Client: The site I want to bind, on a response regulator receiver domain-containing protein, mixes nonpolar helix surface with acidic side chains. How does a nanobody cover the greasy parts without leaving carboxylates short of partners?

The target is: MKVAIVDDDPSVRKALARVLATEEVETSTFASGAEFLDSLTEQIPDCLMLDLQMPGMNGLDVQLALREAGFSTPVIIITANEDSSFVKRTLEAGAIACFAKPIDIRLLLETIQRTVAGNRTQRT

The starting nanobody is: QLQLVESGGGLVQAGGSLRLSCTASGSAFLMGWFRQGPGKEREFVAYILVKNGSTYYADSVKGRFTISRDNAKNTLYLQMNSLKSEDTAVYYCAALYNVGTVHHVWGKGTRVTVSS

Backbone model:
Amino acid sequence: MKVAIVDDDPSVRKALARVLATEEVETSTFASGAEFLDSLTEQIPDCLMLDLQMPGMNGLDVQLALREAGFSTPVIIITANEDSSFVKRTLEAGAIACFAKPIDIRLLLETIQRTVAGNRTQRT
Amino acid sequence: QLQLVESGGGLVQAGGSLRLSCTASGSAFLMGWFRQGPGKEREFVAYILVKNGSTYYADSVKGRFTISRDNAKNTLYLQMNSLKSEDTAVYYCAALYNVGTVHHVWGKGTRVTVSS
């Protein structure tokens, strides 16, 4: 399983990559939405961990671009403010989970294990 | 295959403006501009998301360049203002599109020369 991590904060990218390594999950990290979308020419991730608050292309922009490009890649939202209407829009757009910063690592690991266990097959 | 045709390059004095155009033969989800200066590697300039128009710029061009798109004409633009000699390059239109795999497609480029 390959997970893409998109967050403009290098500390968050490093922490998330380290957590996923404990689950034997391969990761790619990106500092911007534009960098991530450009990477789709090289490979398509099985899951996307996506920061919502990014300058320029925000997380909702990236999620919608993936859908326009024809991908149904599972999206886990990362946000500084989980109570915003912005979070609601990303969940309505099909994000599978939302995590507030600072990230609860235990809950994140539980969610990733559920996704890795093959929950991907329940979507049409 | 998606085809990209650039135009609008030329010679311009420092401080001047140019508008580049790129006509696409089909649909993409992301379009943008790259450039290659003399003796340099190709570098990113700007991207625009086709559906919602959100943009992303290289730091070196923020505030001076504007990417935009006319969806009806399937035409991408780069408005370049306050041009500097460092902006001298061949400018390439770029697009990402999905036909079972995601492809980067490039135009042949249009030359921009900024004289002092």

Consultant: In the starting model, binder Tyr47 and His104 hydrogen-bond to target Asp38, and binder Asn52 and Ser54 to target Asp61, while binder Phe29, Leu49 and Val102 supply nonpolar contact. All structures and binding outcomes here are computed predictions, not measurements. Numbering runs sequentially along each chain rather than by an antibody scheme, and swaps are always in the binder.

Client: Is Phe29Val + Leu96Tyr + Asn98Phe likely to hurt the interaction?

Consultant: Yes, it is predicted to hurt. Originally, binder Phe29 touches target Ala69, binder Asn98 hydrogen-bonds to that alanine's backbone, and binder Leu96 meets target Asp38 and Thr41. The candidate has no reliable pose, so no single swap can be blamed.

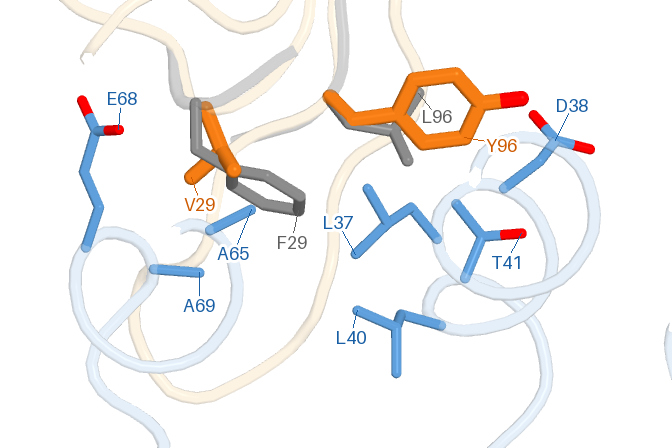
Leu96Tyr and Phe29Val are overlaid on the earlier pose near target Asp38 and Ala69, with old side chains gray, new ones orange and target residues blue. Throughout, dashed lines are the polar contacts of just the one model drawn; only those that persist from model to model count as bonds in the text.

Client: Does Phe29Met alone reduce binding?

Consultant: Yes, predicted binding drops. Binder Phe29 rests against target Ala69, and with methionine the binder cannot be placed confidently. A flexible chain may be a poor substitute for a flat, rigid ring.

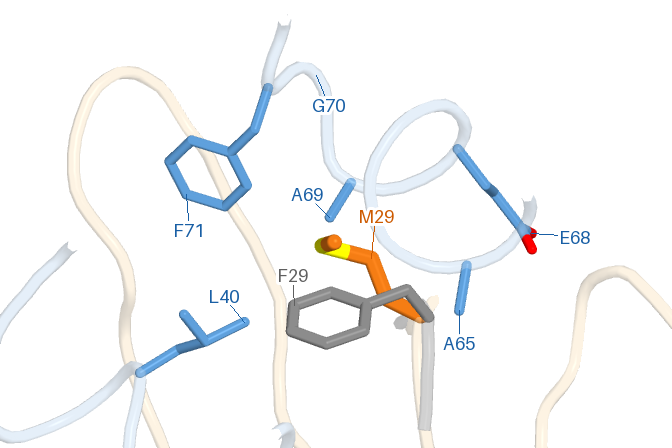
Phe29Met is overlaid on the earlier pose near target Glu68 and Ala69.

Client: What happens with Lys51Arg + Tyr56Thr + Leu96Trp?

Consultant: Binding is expected to deteriorate. The original side chains touch, respectively, target Glu68, the target's Ser32, Ala34 and Met57 patch, and target Asp38 and Thr41. The new arrangement is uncertain, though threonine may cover too little or tryptophan crowd the helix.

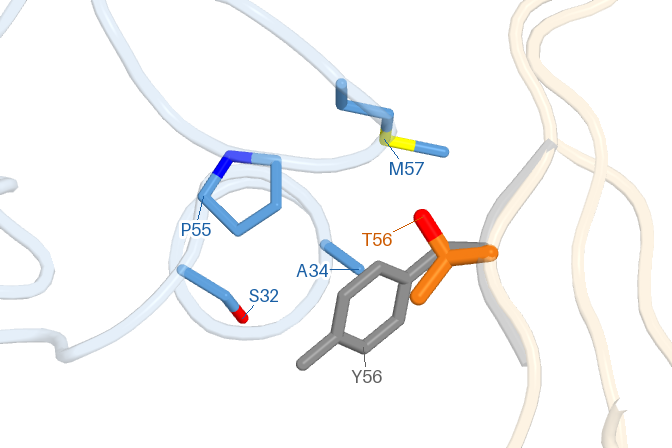
Tyr56Thr is overlaid on the earlier pose near target Ser32, Ala34 and Met57.

Client: What does Leu30Met + Asn52Arg + Tyr56Phe do to the strength of the complex?

Consultant: It strengthens it greatly in the prediction, making this the best design so far. Binder Met30 settles against target Leu37, which leucine only grazed. Binder Arg52 replaces a hydrogen bond to target Asp61 with a salt bridge and lies against target Leu64, despite the like charge of target Arg89 nearby. Binder Phe56 keeps target Ser32 and Ala34, while binder Ser54 takes over its contact with target Met57. Charge pairing and closer packing probably help, but this candidate cannot separate them.

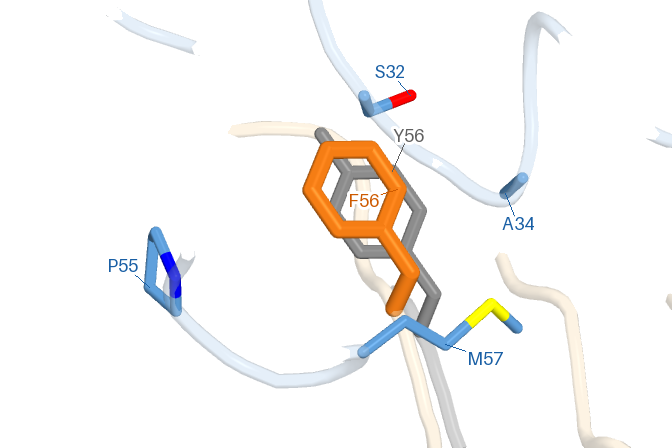
Tyr56Phe is shown with target Ser32, Ala34 and Met57.

Client: Is adding Lys51Thr + Thr101Gly likely to hurt?

Consultant: No, it should actually help predicted binding, and both swaps carry forward. Binder Lys51 merely leans on target Glu68, whereas threonine hydrogen-bonds to it. Binder position 101 has no steady target contact either way, so the new bond is the likelier cause, although glycine could alter the loop.

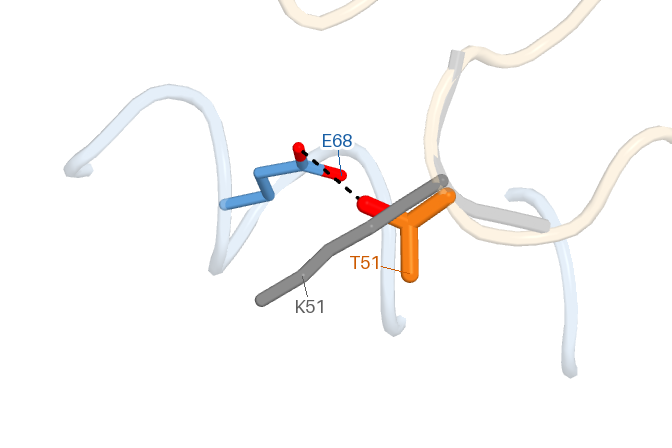
Lys51Thr is shown with target Glu68.

Client: Does Phe56Gln reduce binding?

Consultant: No, it increases computed binding, giving a new best design so far. Glutamine touches target Ser32 and Ala34 just as phenylalanine does, and binder Met30 gains contact with target Ala34. An amide may suit this partly polar patch better than a ring.

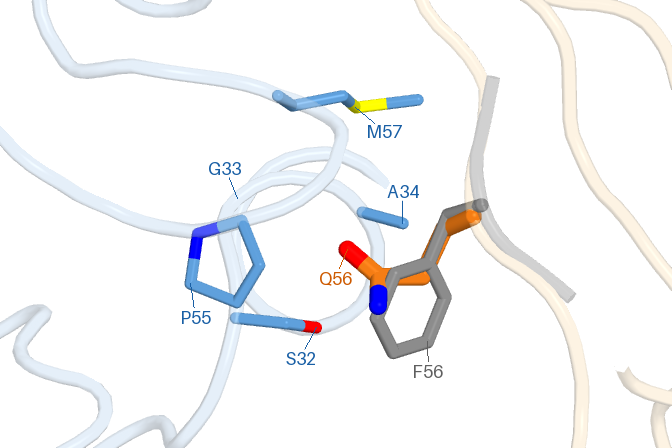
Phe56Gln is shown with target Ser32, Gly33 and Ala34.

Client: What happens when the binder carries Met30Arg + Arg52Val + Gln56Tyr?

Consultant: Predicted binding deteriorates. Binder Arg30 trades nonpolar packing for a bond to the target's Ala34 backbone and a salt bridge with its Asp38, but binder Tyr47 loses that aspartate. Binder Val52 keeps target Leu64 without the salt bridge, and binder Tyr56 shifts to target Gly56, Met57 and Asp61. The new polar contacts apparently do not repay those lost.

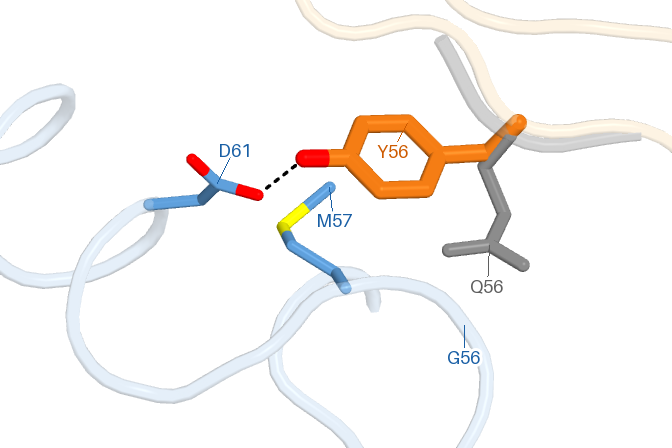
Gln56Tyr is shown near target Gly56, Met57 and Asp61, with the old binder overlaid on the new pose.

Client: What does Ala28Lys + Phe29Val do to the complex?

Consultant: It weakens it sharply in the model. Binder Ala28 skims target Glu68, but lysine finds no steady partner. Binder Val29 still reaches target Glu68 and Ala69 and adds Ala65. However, binder Leu96 leaves target Asp38, and binder Asn98 moves its hydrogen bond from the backbone of target Ala69 to that of Glu68. Losing the ring may change how the binder sits.

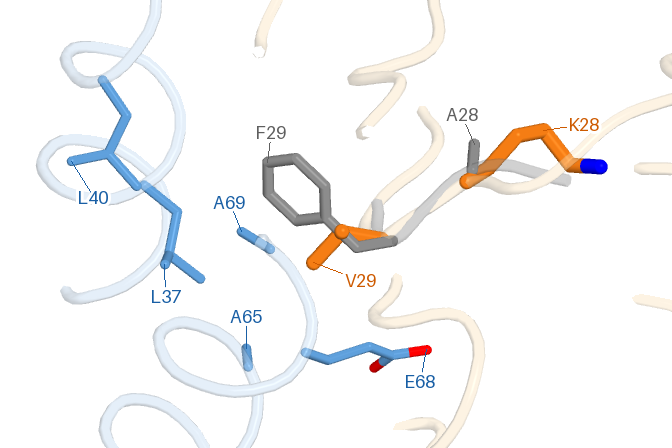
Phe29Val and Ala28Lys are shown with target Ala65, Glu68 and Ala69.

Client: Would Thr55Leu + Leu96Tyr hurt the interaction?

Consultant: Yes, the predicted damage is large. Binder Thr55 only brushes target Gly56 and Met57, while binder Leu96 sits against target Asp38. No dependable pose emerges, but tyrosine may be too bulky beside that aspartate.

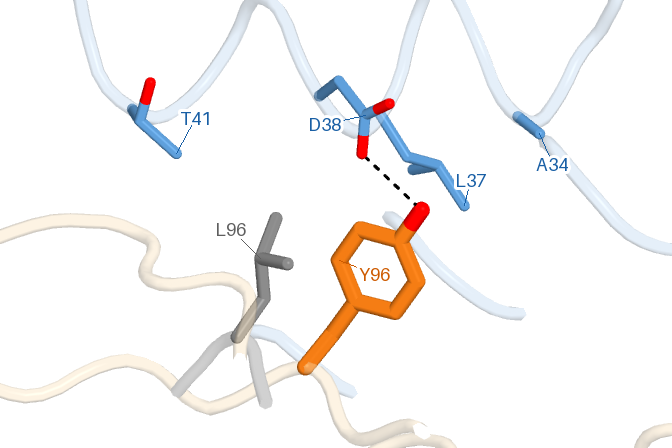
Leu96Tyr is shown with target Leu37, Asp38 and Thr41.

Client: Does Phe29Asp reduce binding?

Consultant: Yes, predicted binding falls steeply. The ring lies against target Glu68 and Ala69. The candidate's pose is unresolved, but aspartate would remove nonpolar surface and bring negative charge toward the glutamate.

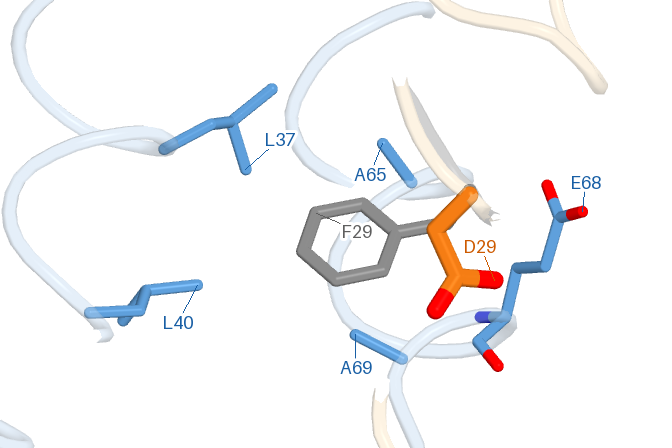
Phe29Asp is overlaid on the earlier pose near target Glu68 and Ala69.

Client: What happens with the opposite charge, Phe29Arg?

Consultant: Binding is again expected to deteriorate badly, with no trustworthy pose. Arginine could in principle pair with target Glu68, so repulsion alone is unlikely to explain the aspartate result. The shared problem seems to be the missing phenyl ring.

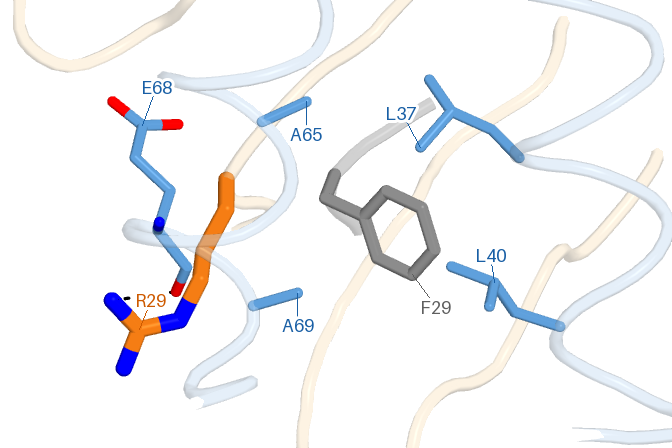
Phe29Arg is shown with target Ala65, Glu68 and Ala69.

Client: What does Phe29Tyr + Tyr47Arg + Ser54Lys do to the complex?

Consultant: It greatly weakens the modelled complex and leaves its geometry uncertain. Besides altering the ring beside target Ala69, it removes the hydroxyls that bond to target Asp38 and Asp61. Positive charges apparently are not automatic replacements, though any of these swaps could be responsible.

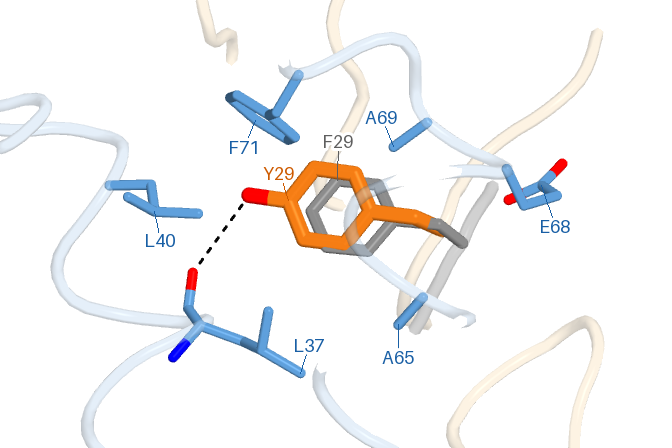
Phe29Tyr is shown with target Leu40, Ala69 and Phe71.

Client: Is Phe29Tyr + Leu49Ile + Val102Gln likely to hurt?

Consultant: Yes, severely, according to the prediction. Binder Leu49 normally covers target Met57, Asp61 and Ala65, and binder Val102 covers target Leu40, Thr41 and Phe71. Without a credible pose, I can only infer that added polarity at binder positions 29 and 102, or altered branching at 49, disturbs the fit.

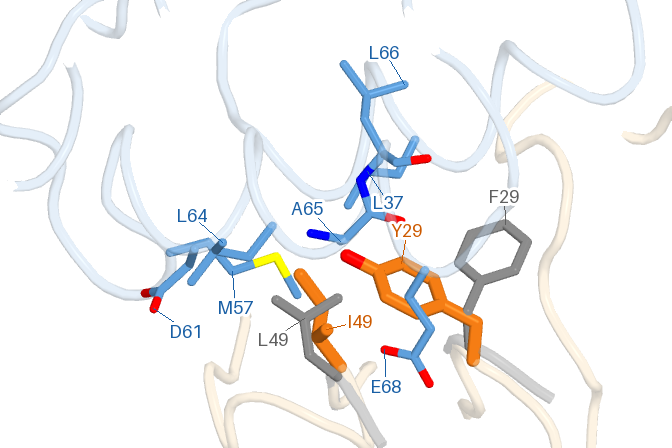
Phe29Tyr and Leu49Ile are overlaid on the earlier pose near target Met57, Asp61 and Ala65.

Client: Does Met30Arg + Thr51Lys reduce binding?

Consultant: Yes, the computed loss is large. Binder Arg30 again bonds to the target's Ala34 backbone and pairs with its Asp38, and binder Tyr47 again loses that aspartate. Binder Lys51 touches target Glu68 without threonine's hydrogen bond, and binder Ser54 leaves target Met57. A new salt bridge may be poor value when it displaces an existing partner.

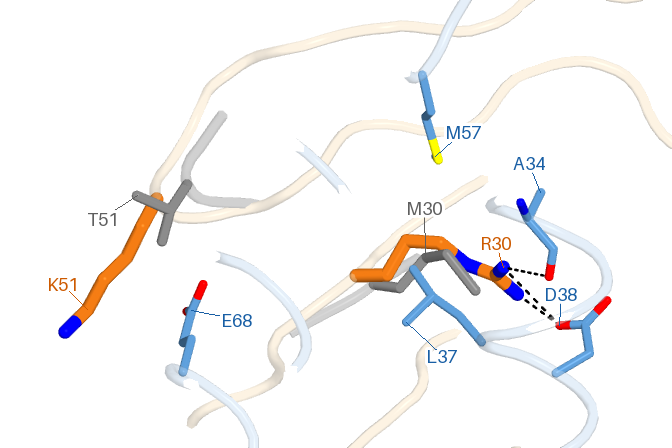
Met30Arg and Thr51Lys are shown with target Ala34, Asp38 and Glu68.

Client: What happens with Met30Ile + Arg52Gly + His104Thr?

Consultant: Predicted binding deteriorates heavily. Methionine's fit against target Ala34 and Leu37 is at risk, glycine cannot form the salt bridge with target Asp61, and threonine may be too short for histidine's bond to target Asp38. The pose is too uncertain to say which matters most.

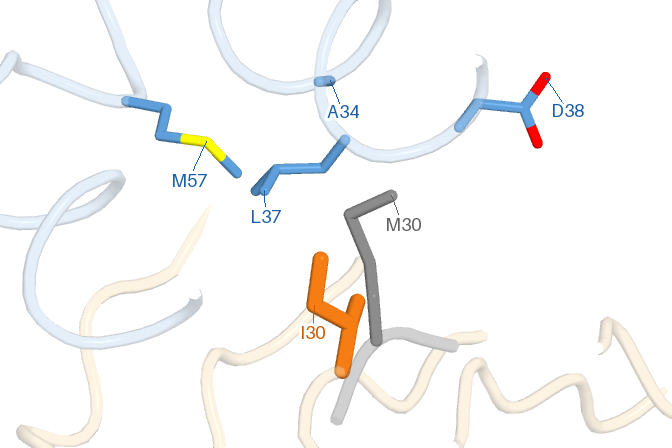
Met30Ile is shown with target Ala34, Leu37 and Asp38.

Client: What does Arg52Asn alone do to the complex?

Consultant: It weakens it in the prediction. Asparagine hydrogen-bonds to target Asp61 but gives up the salt bridge and the contact with target Leu64. Target Glu68 also loses its bond to binder Thr51 and its contact with binder Phe29. This isolates a benefit of arginine, probably from both charge and reach.

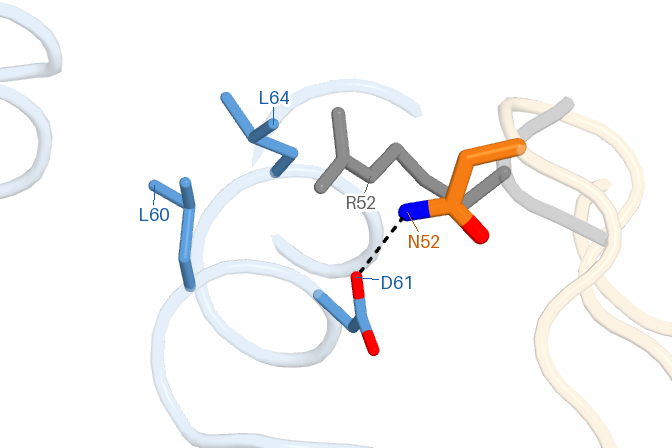
Arg52Asn is shown with target Leu60, Asp61 and Leu64.

Client: Would Thr51Ser + Ser54Leu + Gln56His hurt the interaction?

Consultant: Yes, it is expected to hurt a great deal. Serine might preserve the bond to target Glu68, but leucine has no hydroxyl for target Asp61, and histidine returns a ring beside target Ser32 and Ala34. With no settled pose, these remain possibilities.

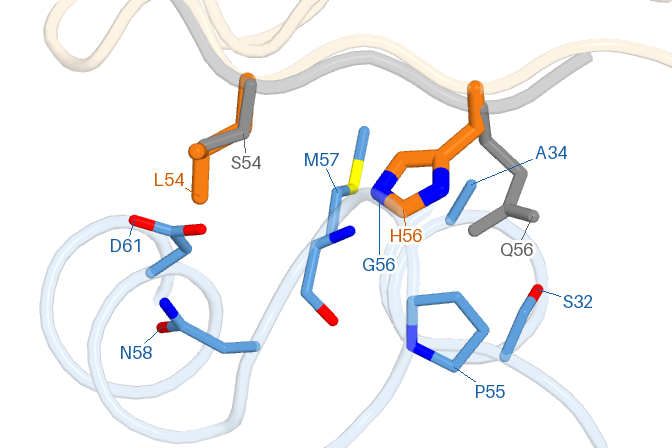
Gln56His and Ser54Leu are overlaid on the earlier pose near target Ser32, Met57 and Asp61.

Client: Does Arg52His + Val102His reduce binding?

Consultant: Yes, modelled binding is far weaker, and the binder's placement is unclear. Histidine is shorter than arginine and mostly neutral, so it probably pairs poorly with target Asp61. Replacing valine, it brings a larger, polar ring toward target Leu40 and Phe71.

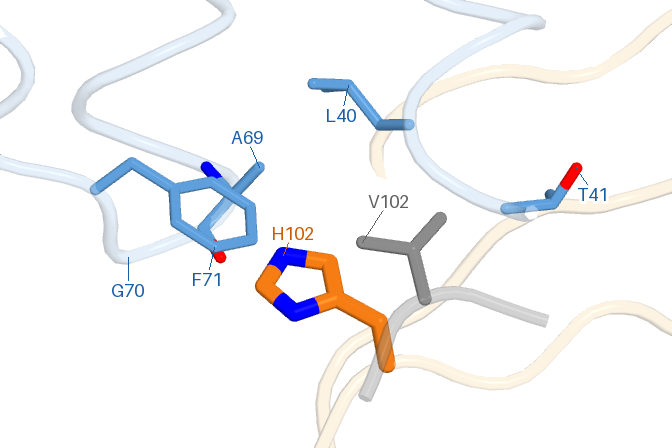
Val102His is overlaid on the earlier pose near target Leu40, Thr41 and Phe71.

Client: What happens with Met30Leu + Thr51Lys + Arg52Ala?

Consultant: Binding is predicted to deteriorate. Binder Leu30 only grazes target Leu37 and Met57, binder Lys51 lacks the hydrogen bond to target Glu68, and binder Ala52 touches target Asp61 without a salt bridge. Binder Ser54 also loses its packing against that aspartate. Together these suggest a looser grip on the same site.

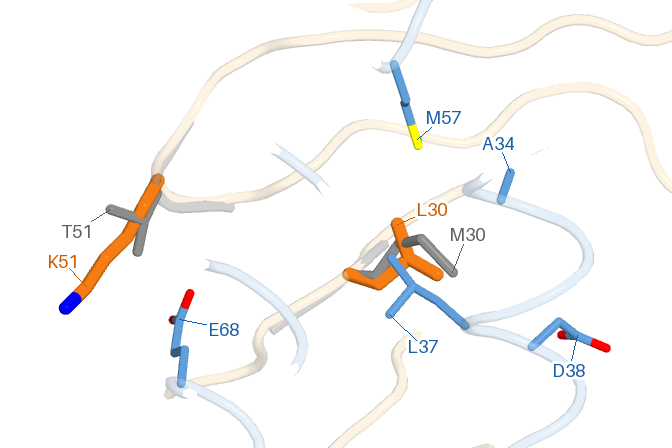
Met30Leu and Thr51Lys are shown with target Leu37, Met57 and Glu68.

Client: Which design comes out best overall?

Consultant: The one carrying Leu30Met + Lys51Thr + Asn52Arg + Tyr56Gln + Thr101Gly. It is predicted to bind far better than the start, with a confidently modelled interface.

Its sequence is: QLQLVESGGGLVQAGGSLRLSCTASGSAFMMGWFRQGPGKEREFVAYILVTRGSTQYADSVKGRFTISRDNAKNTLYLQMNSLKSEDTAVYYCAALYNVGGVHHVWGKGTRVTVSS

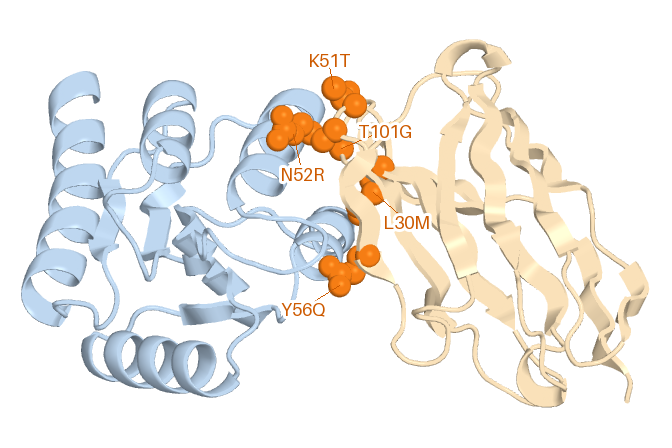
The whole final complex shows the target in pale blue and the binder in pale orange, with side chains that differ from the start as orange spheres.

Client: So what does this target want from a binder?

Consultant: The predictions favor well-placed partners for its acids. Target Asp61 takes a long cation at binder position 52 and a small hydroxyl at 54. Target Glu68 takes a hydrogen bond from binder Thr51, and target Asp38 takes them from binder Tyr47 and His104.

Around these, they favor closely fitted nonpolar side chains: binder Phe29 against target Glu68 and Ala69, binder Met30 against target Ala34 and Leu37, binder Leu49 against target Met57 and Ala65, and binder Val102 against target Leu40 and Phe71. Binder Gln56 suits the patch at target Ser32, and binder Asn98 holds the backbone of target Ala69. Single swaps support the binder's Phe29, Arg52 and Gln56, while the rest relies on contacts and combined swaps.

Avoid replacing binder Phe29, and be wary of aromatic bulk at binder position 96 or polar groups at 102. Do not add positive charge simply because the site is acidic: arginine is favored at binder position 52, but at 30 it appears to take target Asp38 away from binder Tyr47.